Minibinder mutations against the Saccharolobus solfataricus MCM C-terminal domain-containing protein

Target: MTLFGNFYAVRKLDFEIALRETIGEGKKIMLEEFNHFLSNKENKQLYCNIMNVLKLASKWKDIKNGVEIRMGKVDDKVFSNALQNLVNFNFVSKVDDEYKIVDLMLKEIDFNKC

Starting binder: SKISRFTAKFALKKAKKLLVRFLKENPNLSAEQVAELAELVLDFLIEYSSDPEDKEEFREEKEEIKKEANSKSPDDLLYLFKNFVEEFAQ

Predicted starting complex, target first:
């Protein structure tokens, strides 16, 4: 069979395409994990607004202002607890005074419908 | 797109399942070919990961697989890779 090397080269390319498609589903994977995180939360809209605002803001005050534009006034402790929960479950990282969404696939998700 | 360790765990598990399925569909691959496919998975994770420590873990596993391909069977190499996936995803 003169094509054994050719078969492997073609099959390897097919594997590479499938692999890229599998990793490219990371957006769906991340959304499923986020929805599971939200499943036992009372104020789901707060978490989703925080995630959307984090696309544009990184400091505590700027994030809170952006959230309040979207949903009205939020108590400081309630806001800080929600933000900390996002950090504790690894959706958000905190470095010094800045909060960031940990994953670019999460940044591409529209959280408007919580 | 760059991914965090959190997403990398799930991506690696899915990539492992794809590799296992591919090897079942292509049962006559040499140890060198199995190693190349496992290394390719790790190359993608290296490229997509944002965490330098994760990148280094993937590079170390890639180097180990390349080294072991000289002496291990295809099944032993797959077992080595599966163990790495389980350790990383803990």
């Amino acid at each position: 069979m003169t094509l054994f090397g050719n078969f492997y080269a073609v099959r390897k390319l097919d594997f590479e395409i499938a692999l890229r498609e599998t990793i490219g589903e990371g957006k769906k994977i991340m959304l499923e994990e986020f929805n599971h995180f939200l499943s036992n939360k009372e104020n789901k809209q707060l978490y989703c607004n925080i995630m959307n605002v984090l696309k544009l803001a990184s400091k505590w005050k700027d994030i809170k202002n952006g959230v309040e534009i979207r949903m009205g006034k939020v108590d400081d402790k309630v806001f800080s607890n929600a933000l900390q929960n996002l950090v504790n479950f690894n959706f958000v990282s905190k470095v010094d005074d800045e909060y960031k969404i940990v994953d670019l696939m999460l940044k591409e998700i529209d959280f408007n419908k919580c | 797109s760059k991914i965090s360790r959190f997403t990398a765990k799930f991506a690696l598990k899915k990539a492992k399942k794809l590799l296992v399925r591919f090897l079942k569909e292509n049962p006559n691959l040499s140890a060198e070919q199995v190693a190349e496919l496992a290394e390719l998975v790790l190359d993608f994770l290296i490229e997509y990961s944002s965490d330098p420590e994760d990148k280094e873990e993937f590079r170390e596993e890639k180097e180990e697989i390349k080294k072991e391909a000289n002496s291990k069977s295809p099944d032993d190499l797959l077992y080595l890779f599966k163990n790495f996936v389980e350790e990383f995803a803990q």

All structures and binding effects here are model predictions, not experimental findings.

Round 1. The F6M/F10W/L29Y/E36I variant, modelled with the target, is seemingly a weaker binder than the starting design, our first reference. No reliable pose emerges. In the reference, binder F6 and F10 lie against a target patch around M30 and E33, L29 touches target Y8, and E36 hydrogen-bonds to that tyrosine and pairs with target K12. Isoleucine can make neither polar interaction, but the other mutations could matter as much.

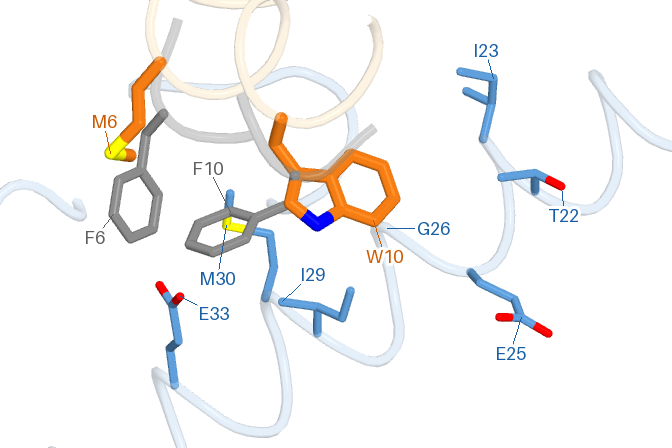
F10W and F6M near target I29, M30 and E33, with old side chains gray, new ones orange and target residues blue. Throughout, dashed lines are the polar contacts of just the one model drawn; only those that persist from model to model count as bonds in the text.

Round 2. The L18E/L40Q mutations are predicted to leave affinity about unchanged, so the reference stays. Both leucines rest on target F15, and their polar replacements keep that contact, although E18 loses target L19 and Q40 loses target E16. Glutamate and glutamine have short nonpolar stems, which may be enough to cover the edge of an aromatic ring.

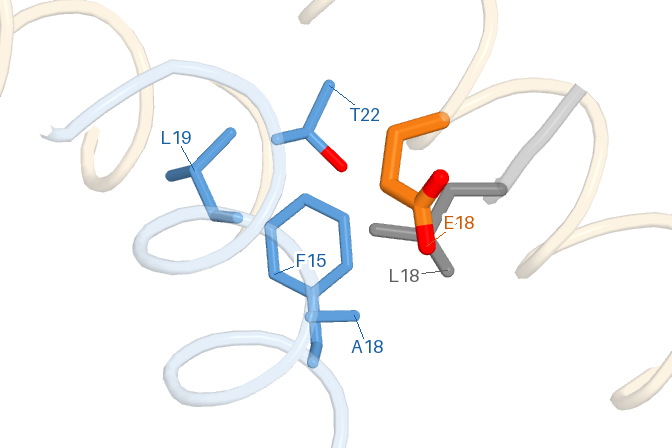
L18E beside target F15, A18, L19 and T22.

Round 3. It seems from the prediction that F10Y/L40W binds far less strongly than the reference. The complex cannot be modelled with confidence. Tyrosine adds a hydroxyl where binder F10 meets target I29 and E33, and tryptophan puts a double ring where L40 meets target F15 and E16. Since position 40 accepted glutamine, crowding is a reasonable suspicion there.

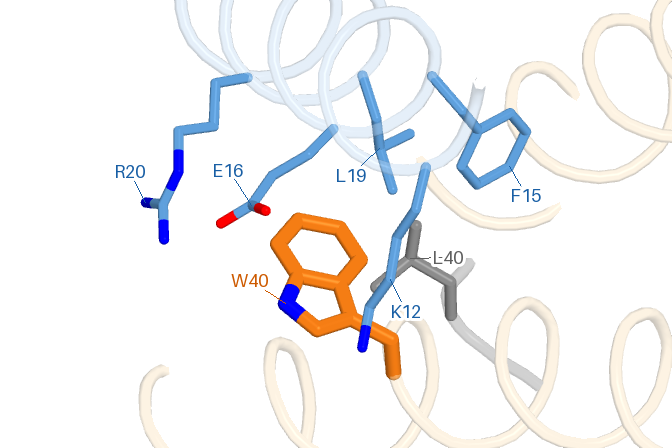
L40W with target K12, F15, E16, L19 and R20.

Round 4. Predicted binding by F22M/L29V trails the reference by a wide margin. Binder F22, on helix 1, normally lies against target R11 and F15, while L29, in the following loop, reaches target Y8. The shorter valine might fall short of that ring, but there is no dependable pose in which to check either mutation.

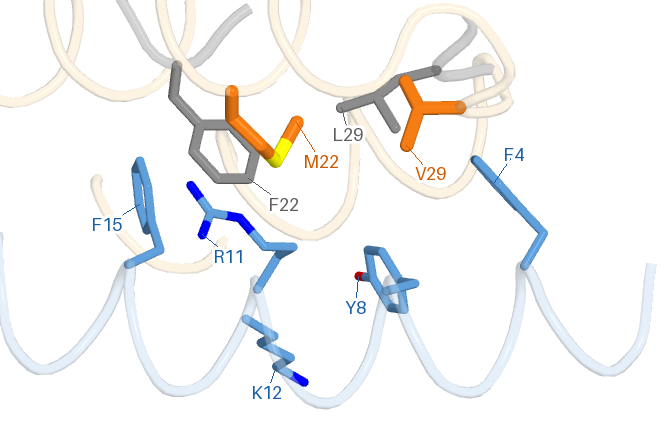
F22M and L29V near target Y8, R11 and F15.

Round 5. The S1A/F44I variant is seemingly a stronger binder in the model and becomes the reference. On helix 2, I44 keeps the phenylalanine's contacts with target L19 and R20 and adds target I23, while binder Y48 gives up its hydrogen bond to target R20. Residue 1 only grazes the target before and after. A branched aliphatic chain may fit better between the target's leucine and isoleucine, though F44I is not tested alone.

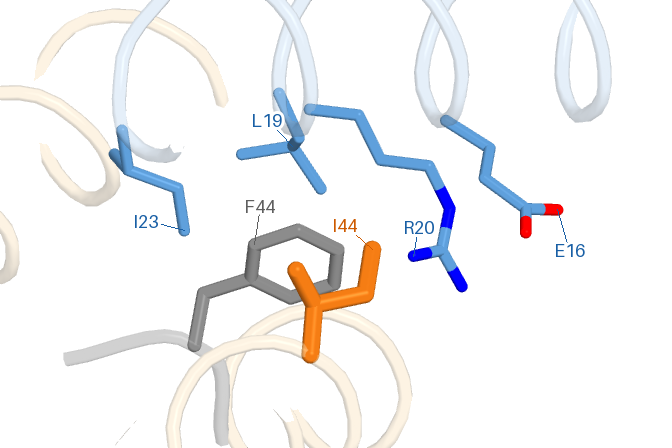
F44I among target E16, L19, R20 and I23.

Round 6. The A11E/L37Y mutations severely compromise predicted affinity. Binder A11 sits against target I23, and L37 against target F15. The variant has no convincing pose, so I can only infer the trouble: glutamate brings a charge to a greasy surface, and tyrosine needs more room than leucine.

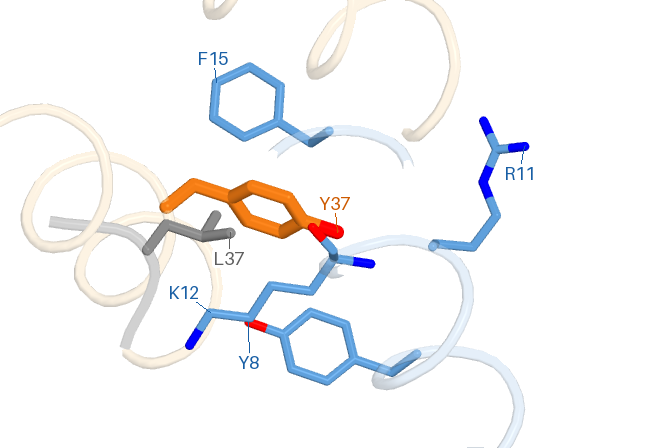
L37Y with target Y8, R11, K12 and F15.

Round 7. It seems that F10N/A15Y, as modelled, binds much less strongly than the reference. Again the pose is uncertain. Asparagine removes the ring that covers target M30 and E33, while tyrosine replaces a small alanine just within reach of target L19. Lost nonpolar surface at one site and excess bulk at the other are both plausible causes.

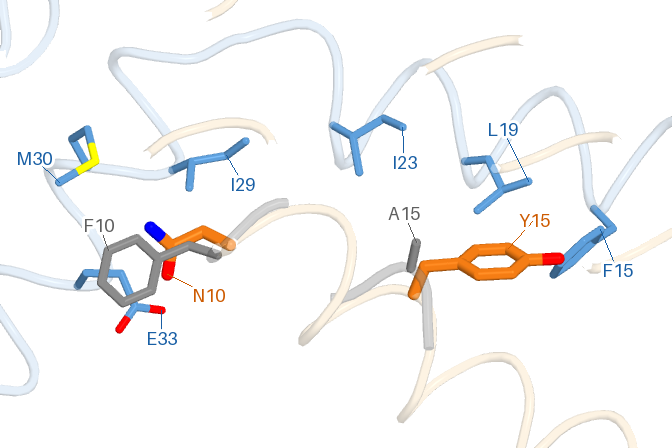
F10N and A15Y, with the variant laid onto the earlier pose, near target F15, L19, M30 and E33.

Round 8. Computed binding by K14R resembles that of the reference, and the lysine stays. Binder K14 lies along target T22 and I29 and forms a salt bridge with target E32. Arginine keeps all this, adding a salt bridge to target E33 and a hydrogen bond to the backbone of target I29. The extra bonds bring no clear gain, perhaps because water competes well for these groups.

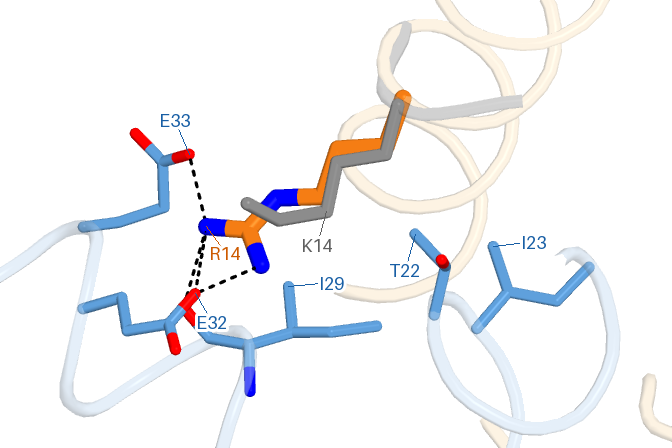
K14R with target T22, I29, E32 and E33.

Round 9. The Y48I variant, modelled with the target, is seemingly no different as a binder and is not kept. The tyrosine on helix 2 touches target I23 and G24, whereas isoleucine only brushes I23. The ring apparently contributes little in this pose.

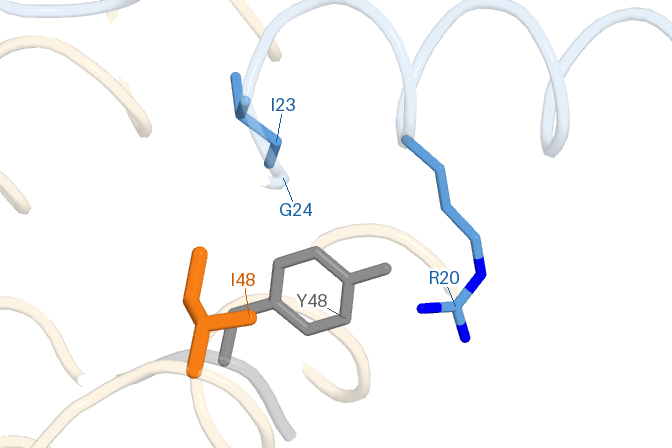
Y48I near target R20, I23 and G24.

Round 10. The K14I/E36Q mutations are predicted to cost a great deal of affinity. I14 keeps target I29 but loses target T22 and the salt bridge to target E32. Q36 is left skimming target Y8 and K12, without the glutamate's hydrogen bond or salt bridge. Glutamine is nearly the same size as glutamate, which suggests the charge matters, but both positions lose an ion pair at once.

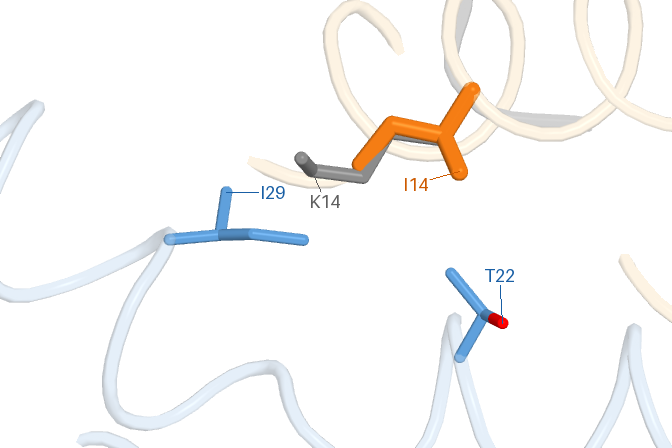
K14I beside target T22 and I29, with the old binder laid onto the new pose.

Round 11. It seems that T7S/E47M binds less strongly than the reference in the prediction. Binder T7 contacts target G26, I29 and M30. Serine, lacking the methyl group, holds only M30 of these, though it hydrogen-bonds to target D103. Meanwhile M47 cannot replace the salt bridge from E47 to target R20. Either loss could account for the decline.

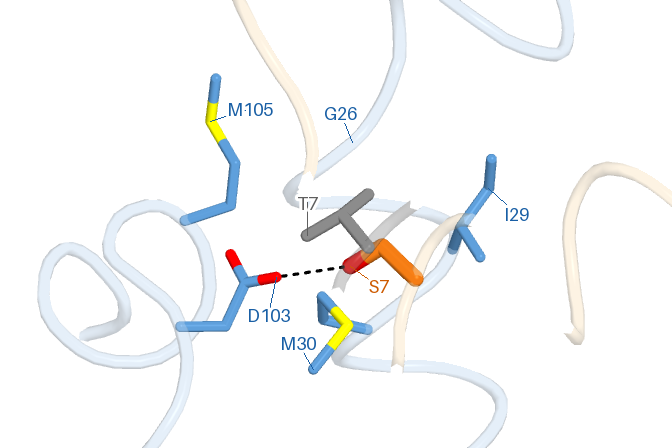
T7S with target G26, I29, M30, D103 and M105.

Round 12. Predicted binding by A1S/I3R/F22I/V41A far surpasses that of the reference, and all four mutations carry forward. The pose shifts. Where binder I3 hardly reached the target, R3 lies across target M30, E33 and F91, forms a salt bridge with E33, and hydrogen-bonds to the backbone of target F89 and N90. Arginine suits such a site, with a stem for packing and a charged tip for the oxygens.

I22 retains target R11 and F15, A41 keeps target F15 but loses L19, and S1 remains marginal. Binder F6 leaves target M30, and T7 picks up target I23 and M105. R3 is the likeliest contributor, though nothing isolates it.

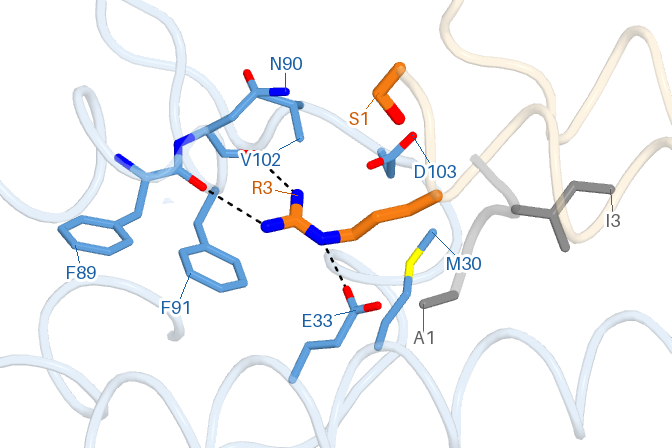
I3R and A1S near target M30, E33, F89, N90 and F91, with the old binder laid onto the new pose.

Round 13. The F10T/L29R variant is seemingly a much weaker binder in the model. In the shifted pose binder F10 rests on target T22, and threonine keeps that contact with a smaller surface. R29 loses the leucine's hold on target Y8 and finds no stable replacement. That is the more visible defect, although both mutations remove hydrophobic surface.

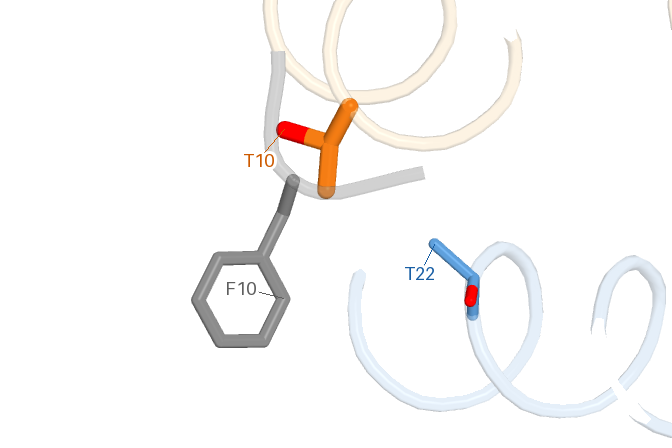
F10T beside target T22.

Round 14. The T7V mutation boosts predicted affinity and joins the reference. Valine has threonine's shape with a methyl in place of the hydroxyl. It stays on target G26 and M105 but no longer touches target I23, and binder R3 gains a salt bridge to target D103. This single mutation suggests that the site prefers a nonpolar side chain, which also fits the serine result in round 11.

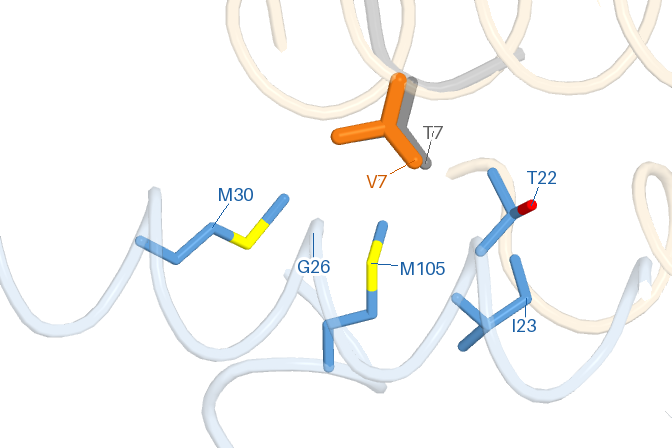
T7V among target T22, I23, G26, M30 and M105.

Round 15. It seems that L29Y/Y48M is a far poorer modelled binder than the reference. Y29 still meets target Y8. Binder Y48 by now contacts target I23, L104, M105 and E108, with a hydrogen bond to E108, and methionine keeps only I23. That loss may matter, but L29Y also featured in the weaker variant of round 1.

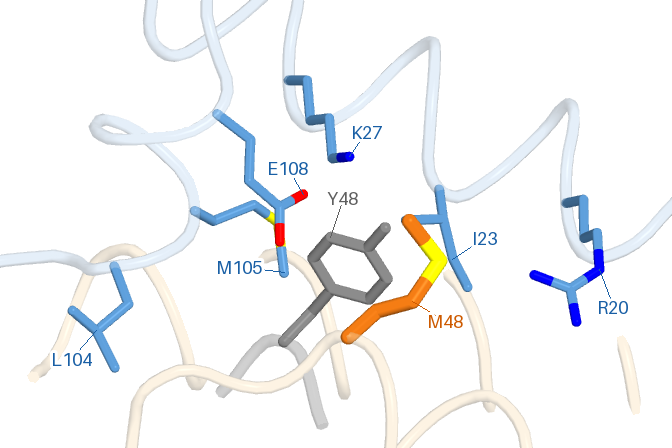
Y48M with target I23, L104, M105 and E108.

Round 16. Computed binding by F10L/A11V/Y48I/A69S is similar to the reference, which is retained. L10 makes only slight contact with target T22, V11 settles onto target L19 and T22, and S69, on helix 3, is away from the interface. I48 keeps target I23 and M105 without the bond to target E108. That bond therefore looks dispensable, although new hydrogen bonds from binder S4 and S50 to the target's V102–L104 stretch may compensate.

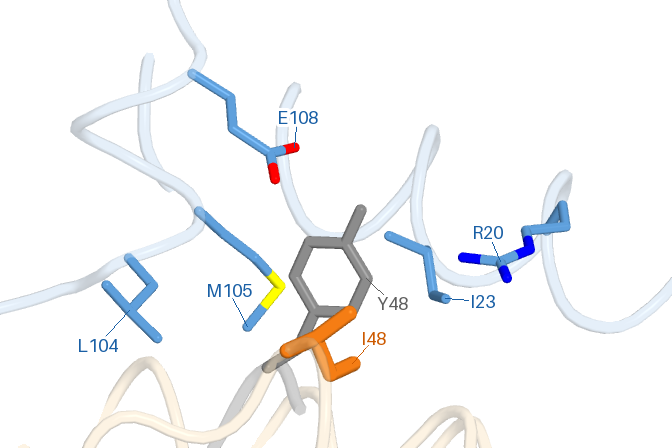
Y48I with target I23, L104, M105 and E108.

Round 17. The F10M/A41V variant, modelled with the target, is seemingly a stronger binder and becomes the reference. M10 keeps target T22 and also reaches target I29, perhaps because a flexible chain follows this surface better than a rigid ring. The restored V41 contacts target L19, where alanine touched target F15. Either could supply the gain, which comes despite binder E47 losing its salt bridge to target R20.

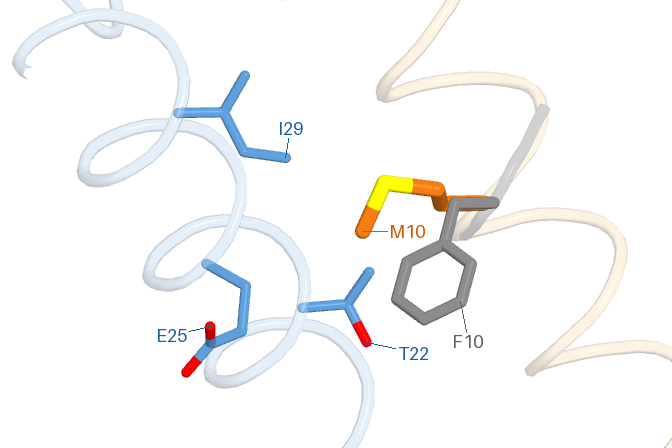
F10M with target T22, E25 and I29.

Round 18. The E36Q/L45E mutations sharply reduce predicted affinity. No trustworthy pose remains. Glutamine removes the charge that pairs with target K12, next to the hydrogen bond with target Y8, echoing round 10. Binder L45 has little contact with target I23, so any harm from glutamate there might come through the binder's own fold.

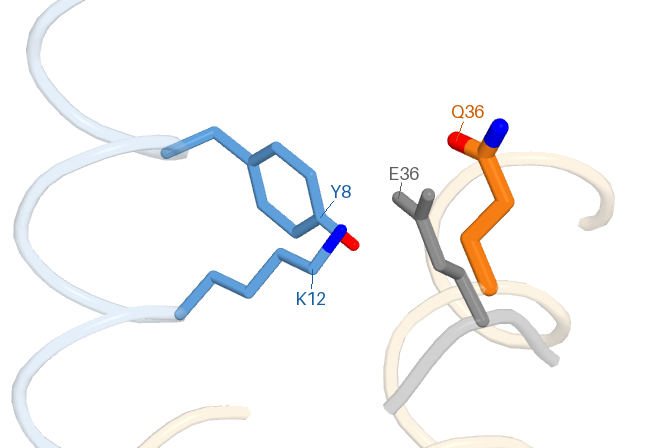
E36Q near target Y8 and K12, with the variant laid onto the earlier pose.

Round 19. It seems from the model that S1H/A15R/E36K/I44E binds far less strongly than the reference. The pose is unresolved, and there are several suspects. Histidine replaces a serine bonded to target D103, arginine is large and charged for a spot against target F15 and L19, and lysine would face the like charge of target K12. Glutamate replaces the isoleucine packed on target L19, R20 and I23.

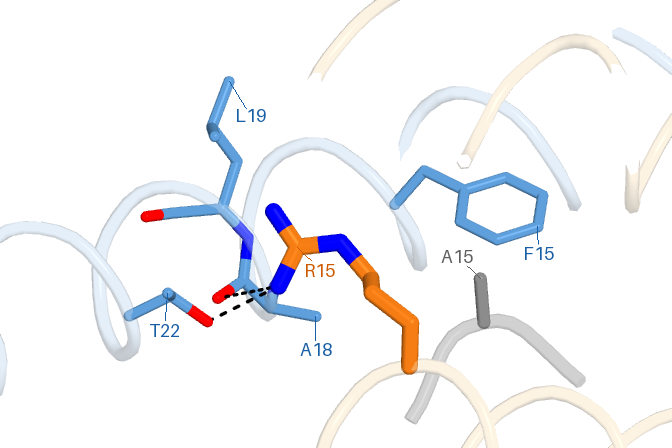
A15R near target F15, A18, L19 and T22.

The best design overall comes from round 17. It carries I3R/T7V/F10M/F22I/F44I, with positions 1 and 41 back at their original residues. It has a confidently modelled interface and is predicted to bind far better than the start.

Final binder: SKRSRFVAKMALKKAKKLLVRILKENPNLSAEQVAELAELVLDILIEYSSDPEDKEEFREEKEEIKKEANSKSPDDLLYLFKNFVEEFAQ

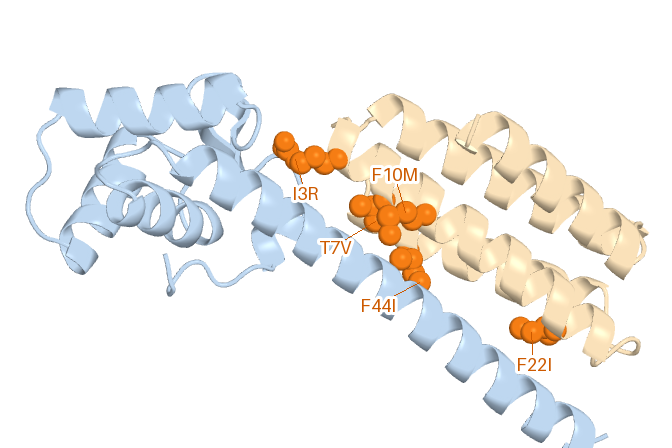
The final complex, with the target pale blue, the binder pale orange and side chains that differ from the start as orange spheres.

For this target, the predictions favor mostly aliphatic side chains along the surface formed by target F15, L19, T22 and I23. Binder A15, L18, I22, L37, L40, V41 and I44 cover it, while V7 reaches target G26 and M105, and M10 reaches target T22 and I29. Valine at 7 is the one gain traced to a single mutation. Positions 18 and 40 tolerate glutamate and glutamine, and 48 accepts isoleucine in place of tyrosine.

At the ends of the interface, the predictions favor specific partners. One end has arginine at binder position 3, against target M30, E33, F91 and D103. The other has glutamate at 36 for target Y8 and K12, with leucine at 29 on Y8. Every variant altering 29 or 36 is predicted to bind more weakly, although each also carries other mutations.

With the same caveat, the predictions argue against larger aromatics at binder positions 10, 15, 37 and 40, small polar residues at 7 and 10, and charges at 11, 15, 44 and 45. Extra polar bonds alone, as with K14R, need not improve predicted binding.